# Fitting a nanobody to an aromatic face of curlin

This site on curlin from Hyphomicrobiales poses a problem of mixed chemistry. Its strands and a neighbouring helix present aromatic rings and leucines, with positively charged arginines and lysines close by. A binder has to cover the greasy surface while accommodating the charges.

Target sequence: MTSRITNTMMAALAAALIASTALPDPASAGGSVSFSHTPSSDRSVRALRAGLQFYSLYKGLKNGANIRQRGWNNAAGIAQYGSGNQGIIRQKGSGHSATLRQTGKENAYGIFQFGKNTSANVSQYGNGQAGTTFQFGW

Starting nanobody (VHH): EVQLVESGGGQVETGGSLRLSCQASGSTTYIMLEAWFRQRPGKEREFVATIILEFGFTTYGSSVKGRFTISRDNAKSTVYLQMNSLKPEDTAVYYCYAVSDDIESWGQGTQVTVSS

This is the structural model for those sequences.
């Protein structure tokens, strides 16, 4: 079923909504940890992009924006402006919030949230960038 | 889903070393990540280290960075936590954690006691 949004016409609306959700619920409520990996070398970026592509193929996800949620009270949105961008949001548990904005070409990002009450707002602007965010809340 | 069994805990003097092991069994082909958490006496559970198998990187909590190393033997489906330069503050129950097929799994925990 449609769990993602991929549309260049969504740019203005997505930007306004994302700015409103940029003030997330406290990630530290009840304890949490967040870490991101955004490599800067060309070799590391290519490796991470390939890893995200392999993850997508392994999980049977289509190209573009993919959101998968297990549990309840989880919210996610992906806005992509440009071409060849890959966005993955995976939420397991309850009370997670995630937004991903990708502007440009051939960017890749994965947001992975587990437990409860985590919050992530990620923007990529440029070409050929890659990154991941992992969050564990309890 | 996977089952996790920790081992290698025990008592050691300040400045000493221990290596914890966590063996995963069950549906281990699709493990995305494994991690170590700990619970110190009177404190909430806290993050220690993780290895993100899917993307090939590791991350550590600030209190253990530079002293602890997470690694994995893929053939044995076993993750290790090498703990060096141990301090009394590292005394805790250490828990193994894994995510496989969108299912979180926790081990039973192993006690580490660092004596002064």
């Amino acid at each position: 079923m449609t769990s993602r949004i991929t549309n260049t016409m969504m740019a203005a609306l997505a930007a306004a909504l994302i700015a409103s959700t940029a003030l997330p619920d406290p990630a530290s409520a009840g304890g949490s940890v967040s870490f991101s990996h955004t490599p800067s070398s060309d070799r590391s970026v290519r490796a991470l992009r390939a890893g995200l592509q392999f993850y997508s193929l392994y999980k049977g996800l289509k190209n573009g924006a993919n959101i998968r949620q297990r549990g309840w009270n989880n919210a996610a949105g992906i806005a992509q402006y440009g071409s060849g961008n890959q966005g993955i949001i995976r939420q397991k548990g309850s009370g997670h919030s995630a937004t991903l904005r990708q502007t440009g070409k051939e960017n890749a990002y994965g947001i992975f949230q587990f437990g409860k009450n985590t919050s992530a707002n990620v923007s990529q602007y440029g070409n050929g960038q890659a990154g991941t965010t992992f969050q564990f809340g309890w | 889903e996977v089952q996790l069994v920790e081992s290698g805990g025990g008592q050691v003097e300040t400045g000493g070393s221990l290596r914890l092991s966590c063996q995963a069994s069950g549906s281990t082909t699709y493990i995305m990540l494994e991690a170590w958490f700990r619970q110190r006496p009177g404190k909430e559970r806290e993050f220690v280290a993780t290895i993100i198998l899917e993307f090939g990187f590791t991350t550590y909590g600030s209190s253990v960075k530079g002293r602890f190393t997470i690694s994995r033997d893929n053939a044995k489906s076993t993750v290790y936590l090498q703990m060096n330069s141990l301090k009394p503050e590292d005394t805790a129950v250490y828990y193994c954690y894994a995510v496989s097929d969108d299912i979180e799994s926790w081990g039973q925990g192993t006690q580490v006691t660092v004596s002064s």

Residues are numbered sequentially along each chain, not by an antibody scheme. All structures and binding outcomes here are computed, not measured. Each mutant is made from, and compared with, the best design so far, called the reference.

## E104→I

The binder's E104, in CDR3, lies against target F114 and hydrogen-bonds to the backbone of G115. Is E104→I predicted to help or hurt?

Result: It hurts badly. The mutant has no reliable modelled pose. Isoleucine's side chain cannot hydrogen-bond, so the loop may lose a polar anchor.

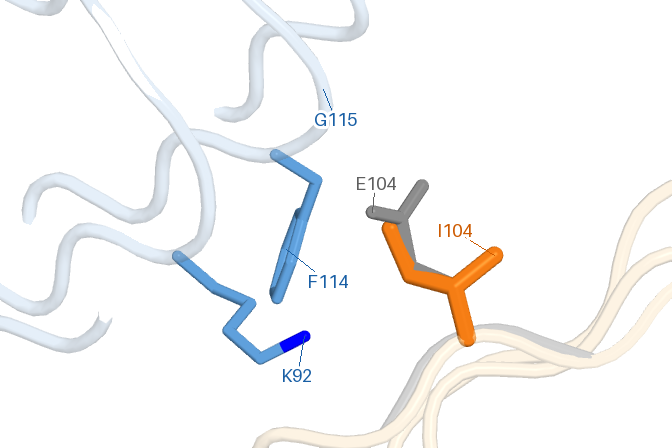
E104→I, overlaid on the reference pose near target K92, F114 and G115, with the old side chain gray, the new one orange and target residues blue. Only one of the repeated predictions is pictured each time, with dashes for its possible hydrogen bonds; the text goes by what most predictions agree on, which may be fewer bonds.

## Y30→W and D102→Y

In CDR1, binder Y30 rests against Y58 of the target helix, while D102 in CDR3 forms a salt bridge with target R90. Would Y30→W with D102→Y be a gain or a loss for predicted binding?

Result: A large loss. No dependable pose emerges. Tryptophan adds bulk and tyrosine removes a negative charge, and either could be responsible.

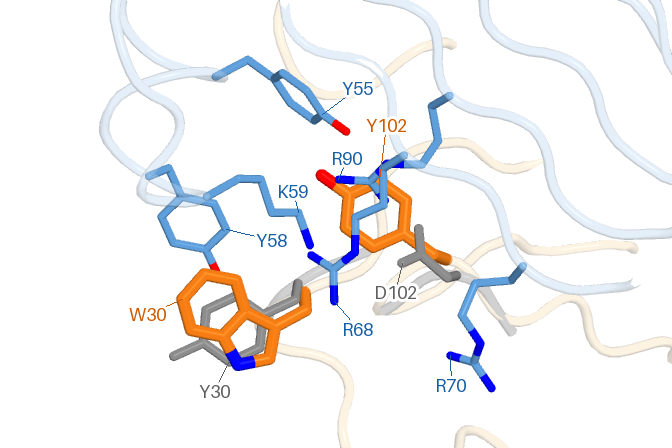
Y30→W and D102→Y, overlaid on the reference pose near target Y58, K59 and R90.

## E54→I

The binder's E54, in CDR2, sits against Y55 of the target helix. Does the E54→I mutant outperform the reference in predicted binding?

Result: Yes, it outperforms, and becomes the reference. I54 keeps the Y55 contact. Binder F57 gains target T132, while binder I52 loses F35 and binder F55 loses Y55. A hydrocarbon side chain probably suits this aromatic neighbour better than a carboxylate, which is costly to strip of water.

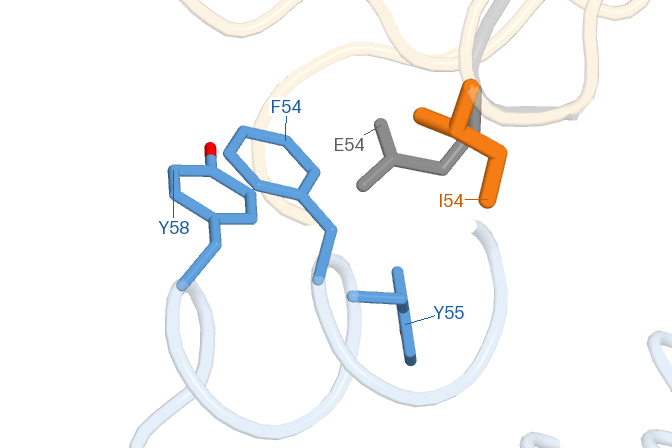
E54→I beside target F54, Y55 and Y58.

## M32→F

Binder M32, in CDR1, reaches three target rings: Y55, F112 and F134. Is the M32→F mutant expected to be a poorer binder than the reference?

Result: Yes, a poorer binder. F32 meets the same rings, and the contact with target F35 passes from binder F47 to I52. In these surroundings, a rigid ring may fit less easily than flexible methionine.

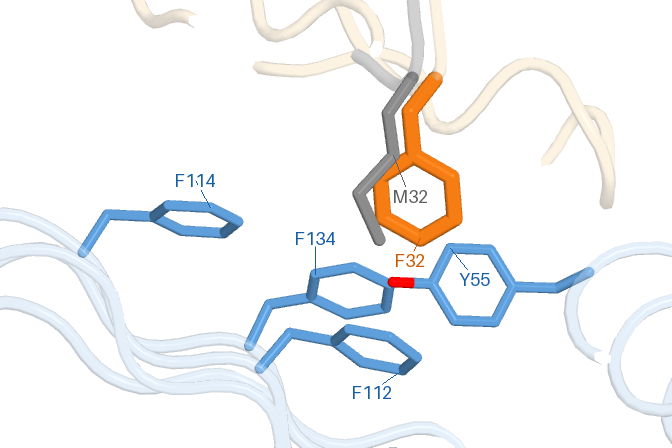
M32→F among target Y55, F112, F114 and F134.

## I103→D

The binder's I103, in CDR3, only grazes target R70. Does I103→D help or hurt modelled binding?

Result: It hurts greatly. D103 merely brushes target K92. Despite some new contacts elsewhere, the binder loses its R45 backbone hydrogen bond to W138, its D102 salt bridge to K59 and its F57 contact with F134. Isoleucine may support the loop's shape in a way that a charged residue cannot.

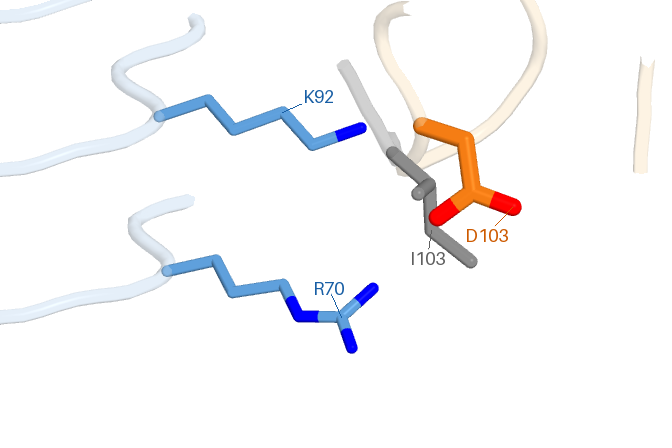
I103→D near target R70 and K92.

## F55→M

Binder F55, in CDR2, nestles between L48, G51 and L52 of the target helix and F112, T132 and F134 of the strands. Would F55→M be a predicted gain or loss?

Result: A heavy loss. The mutant cannot be placed on the target with confidence. Methionine is also hydrophobic, but probably lacks the broad, flat shape needed to fill this pocket.

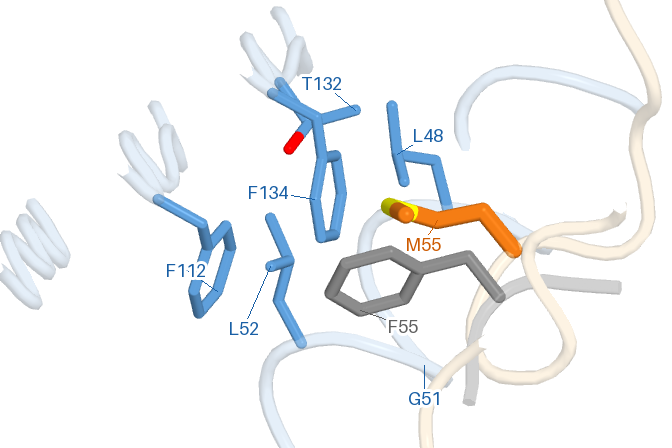
F55→M with target L48, G51, L52, F112, T132 and F134.

## I54→V

The binder's I54 leans on target Y55. Is the I54→V mutant predicted to outperform the reference?

Result: No, it underperforms. V54 still meets Y55 and binder I52 regains F35, but binder F57 loses F134 and D101 loses a salt bridge to K59. One carbon shorter, valine may fill the space beside the helix less well.

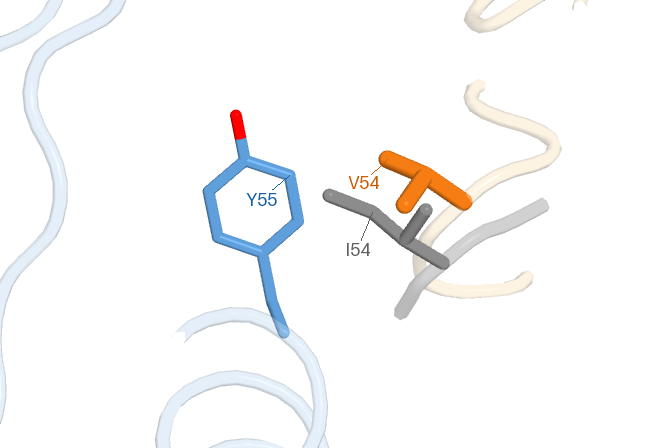
I54→V beside target Y55.

## D102→N and E104→D

Binder D102 pairs with target K59 and R90, and E104 contacts target F114 and the G115 backbone. Do D102→N and E104→D together make a poorer binder in the prediction?

Result: Yes, a much poorer one. N102 makes a backbone hydrogen bond with target R70, and D104 forms a salt bridge with K92. A few contacts appear elsewhere, but binder M32 and F57 lose F134, and F47 loses F35. The new polar links apparently cannot replace what is lost, though this pair alone cannot show which mutation matters more.

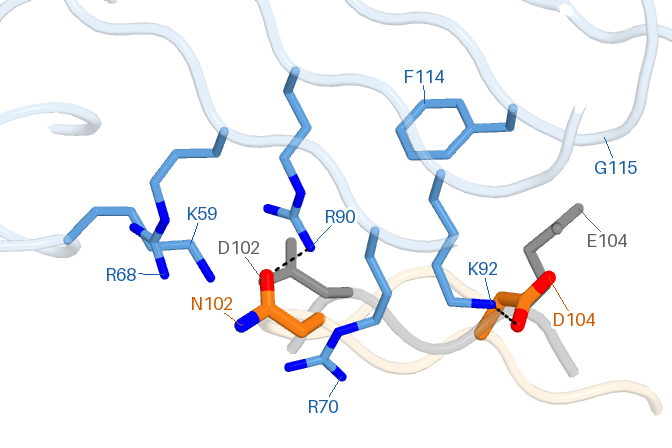
D102→N and E104→D near target K59, R70, R90, K92, F114 and G115.

## Y30→R

The binder's Y30 lies against target Y58. Is Y30→R expected to help or hurt?

Result: Neither, so the reference stays. R30 only skims Y58, which suggests that close ring-to-ring packing is dispensable here.

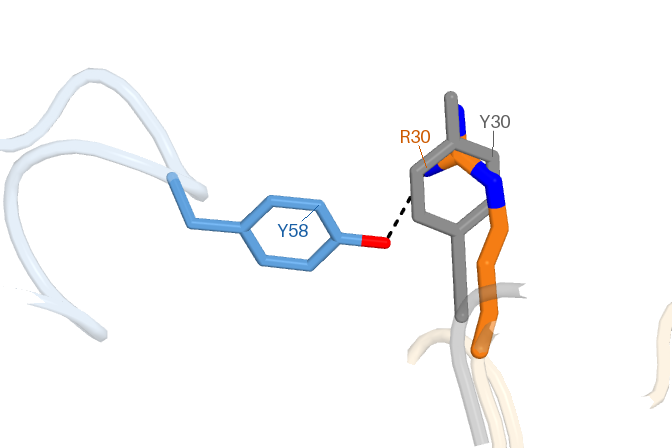
Y30→R beside target Y58.

## Y30→M

Methionine offers a flexible, nonpolar replacement for the binder ring that touches target Y58. Would Y30→M be a gain or a loss for computed binding?

Result: A loss. M30 keeps the Y58 contact, yet the binder's R45, F57 and D102 lose their links to W138, F134 and K59, respectively. The local contacts do not explain why methionine fares worse than arginine.

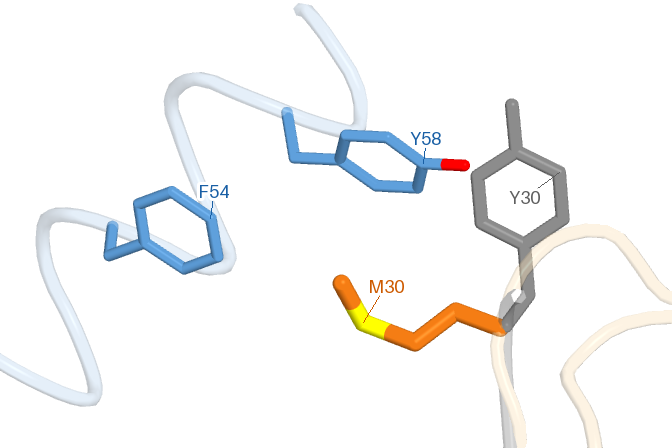
Y30→M near target F54 and Y58, with the old binder overlaid on the new pose.

## V99→I

Binder V99, in CDR3, presses against target F114. Does the V99→I mutant outperform the reference in the model?

Result: No, it underperforms. I99 still reaches F114, but the pose shifts. Binder I52 gains F35, while F47 loses it and F57 loses F134. The extra carbon may crowd an already snug fit.

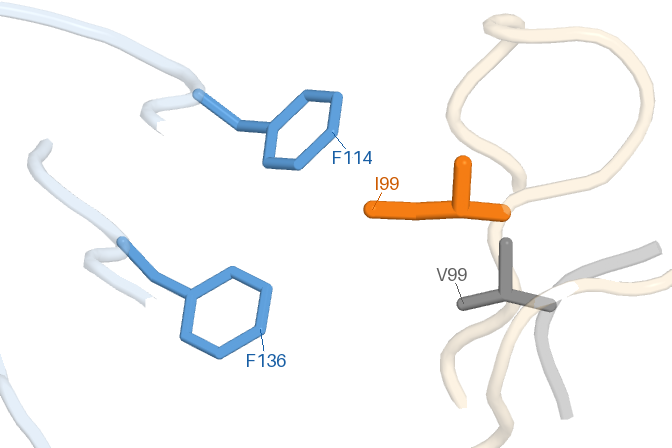
V99→I beside target F114 and F136.

## E104→D

The binder's E104 touches target F114 and bonds to the G115 backbone. With E104→D alone, is the mutant a poorer predicted binder than the reference?

Result: Yes, a poorer binder. D104 makes only glancing contact with target K92, F114 and G115. Binder F37 gains V33, and F57 loses F134. Aspartate keeps the charge but seems too short for the hydrogen bond. The earlier double mutant suffers more, suggesting that D102→N adds a cost of its own.

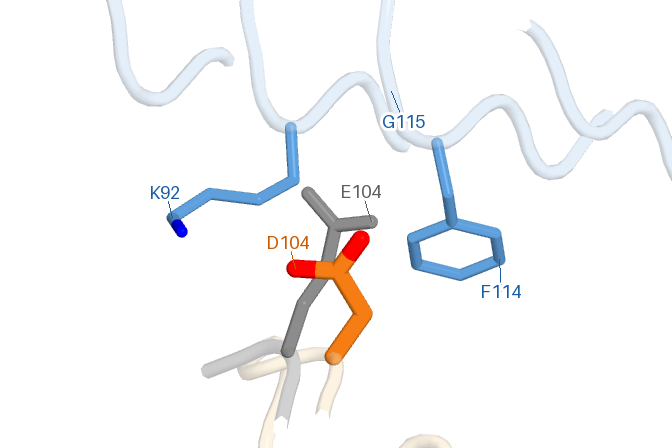
E104→D near target K92, F114 and G115.

## I103→R

Binder I103 has just a faint contact with target R70. Does I103→R help or hurt predicted binding?

Result: It hurts severely. R103 hardly reaches target K92, and although binder I52 gains F35, both M32 and F57 lose F134. Charges of either sign now fare badly here, which points to a need for nonpolar support of the loop.

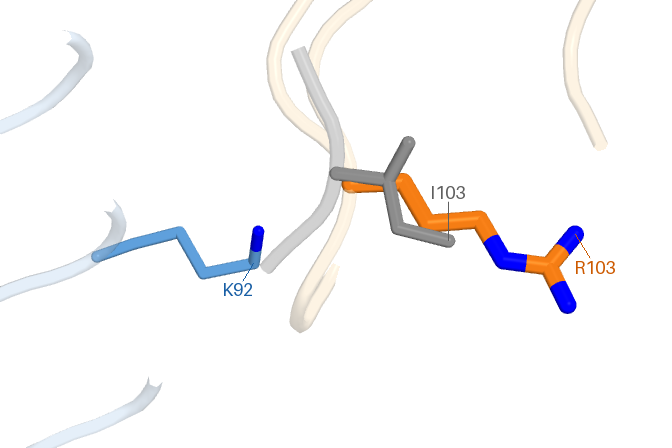
I103→R near target K92, with the old binder overlaid on the new pose.

## Y30→N and L33→G

In the binder's CDR1, Y30 contacts target Y58, and L33 lies against target F134 and F136. Would Y30→N with L33→G be a gain or a loss for predicted binding?

Result: A gain, and this mutant becomes the reference. N30 only brushes Y58, and G33 makes no lasting contact. The pose shifts, bringing binder T50 onto F136 and I54 onto F112 and F134. Binder F57 loses F134, and D102 loses its salt bridges to K59 and R90. Smaller side chains may let the nanobody settle differently on the strands, but neither mutation is tested alone, so the credit belongs to the pair.

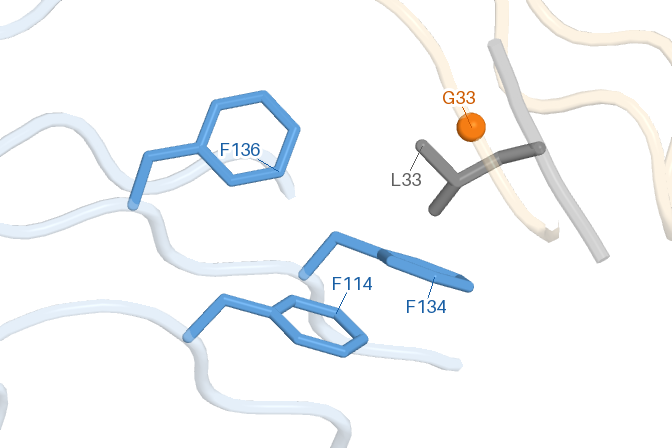
L33→G near target F114, F134 and F136.

## I54→R and E104→Q

Binder I54 now touches target Y55, F112 and F134, while E104 hydrogen-bonds to the G115 backbone. Is the mutant with I54→R and E104→Q expected to outperform the reference?

Result: No, it underperforms by a wide margin. The prediction settles on no trustworthy pose. Arginine brings charge into an aromatic cluster, and glutamine removes a negative charge near the target's basic residues. Either or both may be at fault.

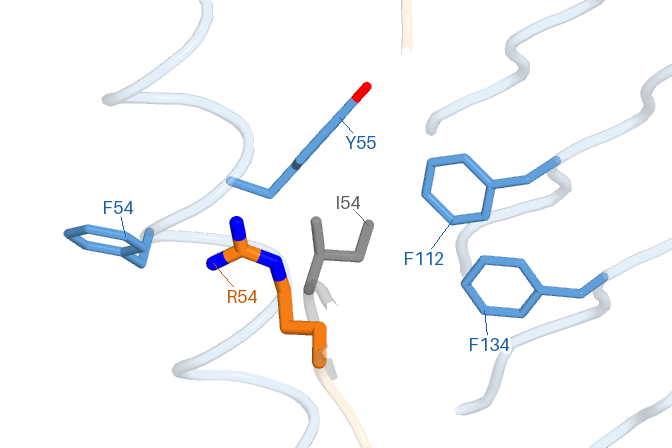
I54→R near target F54, Y55, F112 and F134.

## I103→L

In this reference, binder I103 lightly touches target K92. Is the I103→L mutant modelled as a poorer binder?

Result: No, an equivalent binder, and the reference is unchanged. L103 grazes K92 in the same way, and binder V99 gains F136. This fits the idea that the position needs hydrophobic bulk more than a particular target contact.

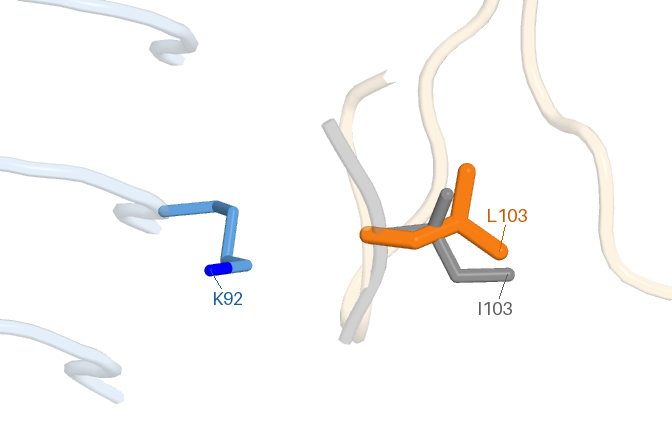
I103→L near target K92.

## I54→L

The binder's I54 sits among target Y55, F112 and F134. Is I54→L predicted to help or hurt?

Result: Neither, so isoleucine stays. L54 keeps Y55 and F112 but not F134, and binder R45 no longer rests against W138. A nonpolar side chain of this size seems sufficient, however it branches.

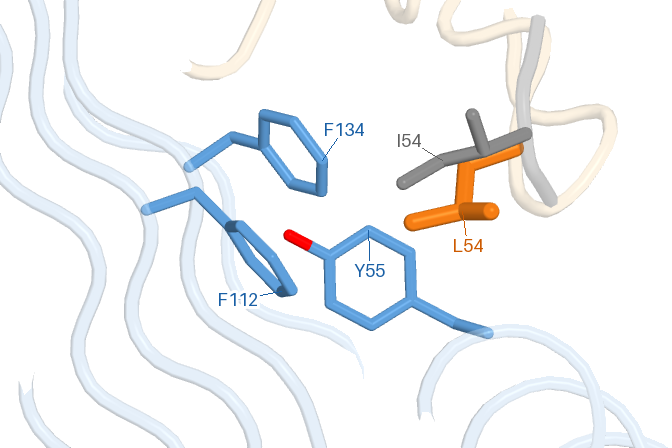
I54→L among target Y55, F112 and F134.

## M32→F alongside N30 and G33

In the current reference, binder M32 contacts target Y55, F112, F114 and F134. Would M32→F be a gain or a loss for predicted binding here?

Result: A gain, and the mutant becomes the reference. F32 keeps all four contacts. Binder F47 gains F136 and F57 gains L48 and F134, while I54 gives up F112 and F134. The same mutation is unfavorable alongside Y30 and L33, so their smaller replacements, or the shifted pose, probably make room for the ring.

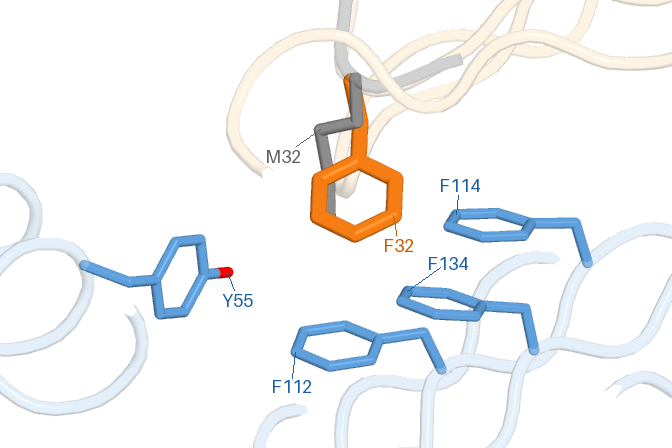
M32→F among target Y55, F112, F114 and F134.

## The resulting design

The best design overall carries Y30→N, M32→F, L33→G and E54→I. It is predicted to bind far better than the starting nanobody, and its interface is modelled with confidence.

Final sequence: EVQLVESGGGQVETGGSLRLSCQASGSTTNIFGEAWFRQRPGKEREFVATIILIFGFTTYGSSVKGRFTISRDNAKSTVYLQMNSLKPEDTAVYYCYAVSDDIESWGQGTQVTVSS

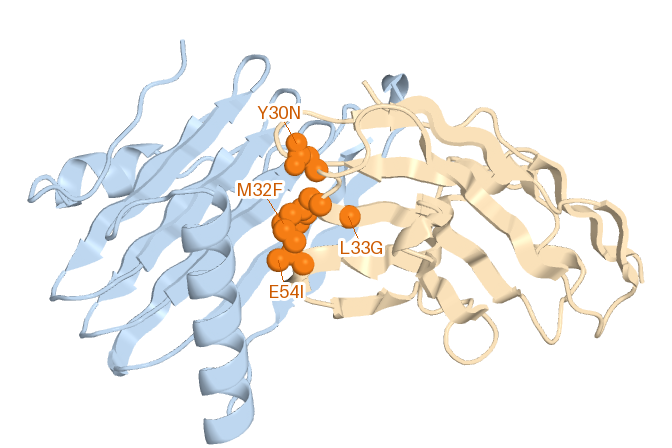
The whole final complex, with the target pale blue, the binder pale orange and the side chains that differ from the start as orange spheres.

## What this target wants

The predictions favor a hydrophobic core between the target's helix and strands. Binder F55 fills the pocket lined by L48, G51, L52, F112 and F134. Position 54 suits isoleucine or leucine against target Y55. Phenylalanine at 32 joins the target's aromatic cluster, but is favored only in the company of N30 and G33, with N30 hydrogen-bonding to target Y58 in the final model. Binder F37, F47, T50, I52, F57, T59 and Y97, none of them varied, cover more of the strands, including F35, F134, F136 and W138.

In CDR3, the predictions favor a compact valine at 99 against target F114, isoleucine or leucine at 103, and glutamate at 104, which ends up against target K92. Acidic residues meet the target's basic patch: binder D101 pairs with K59, R68 and R90, and D102 with R68 and R70. Both mutants that replace D102 fare badly, although each carries a second mutation.

The changes to avoid, by these predictions, are methionine at 55 or 30, valine or glutamate at 54, extra bulk at 99, either charge at 103, and a shorter or nonpolar side chain at 104.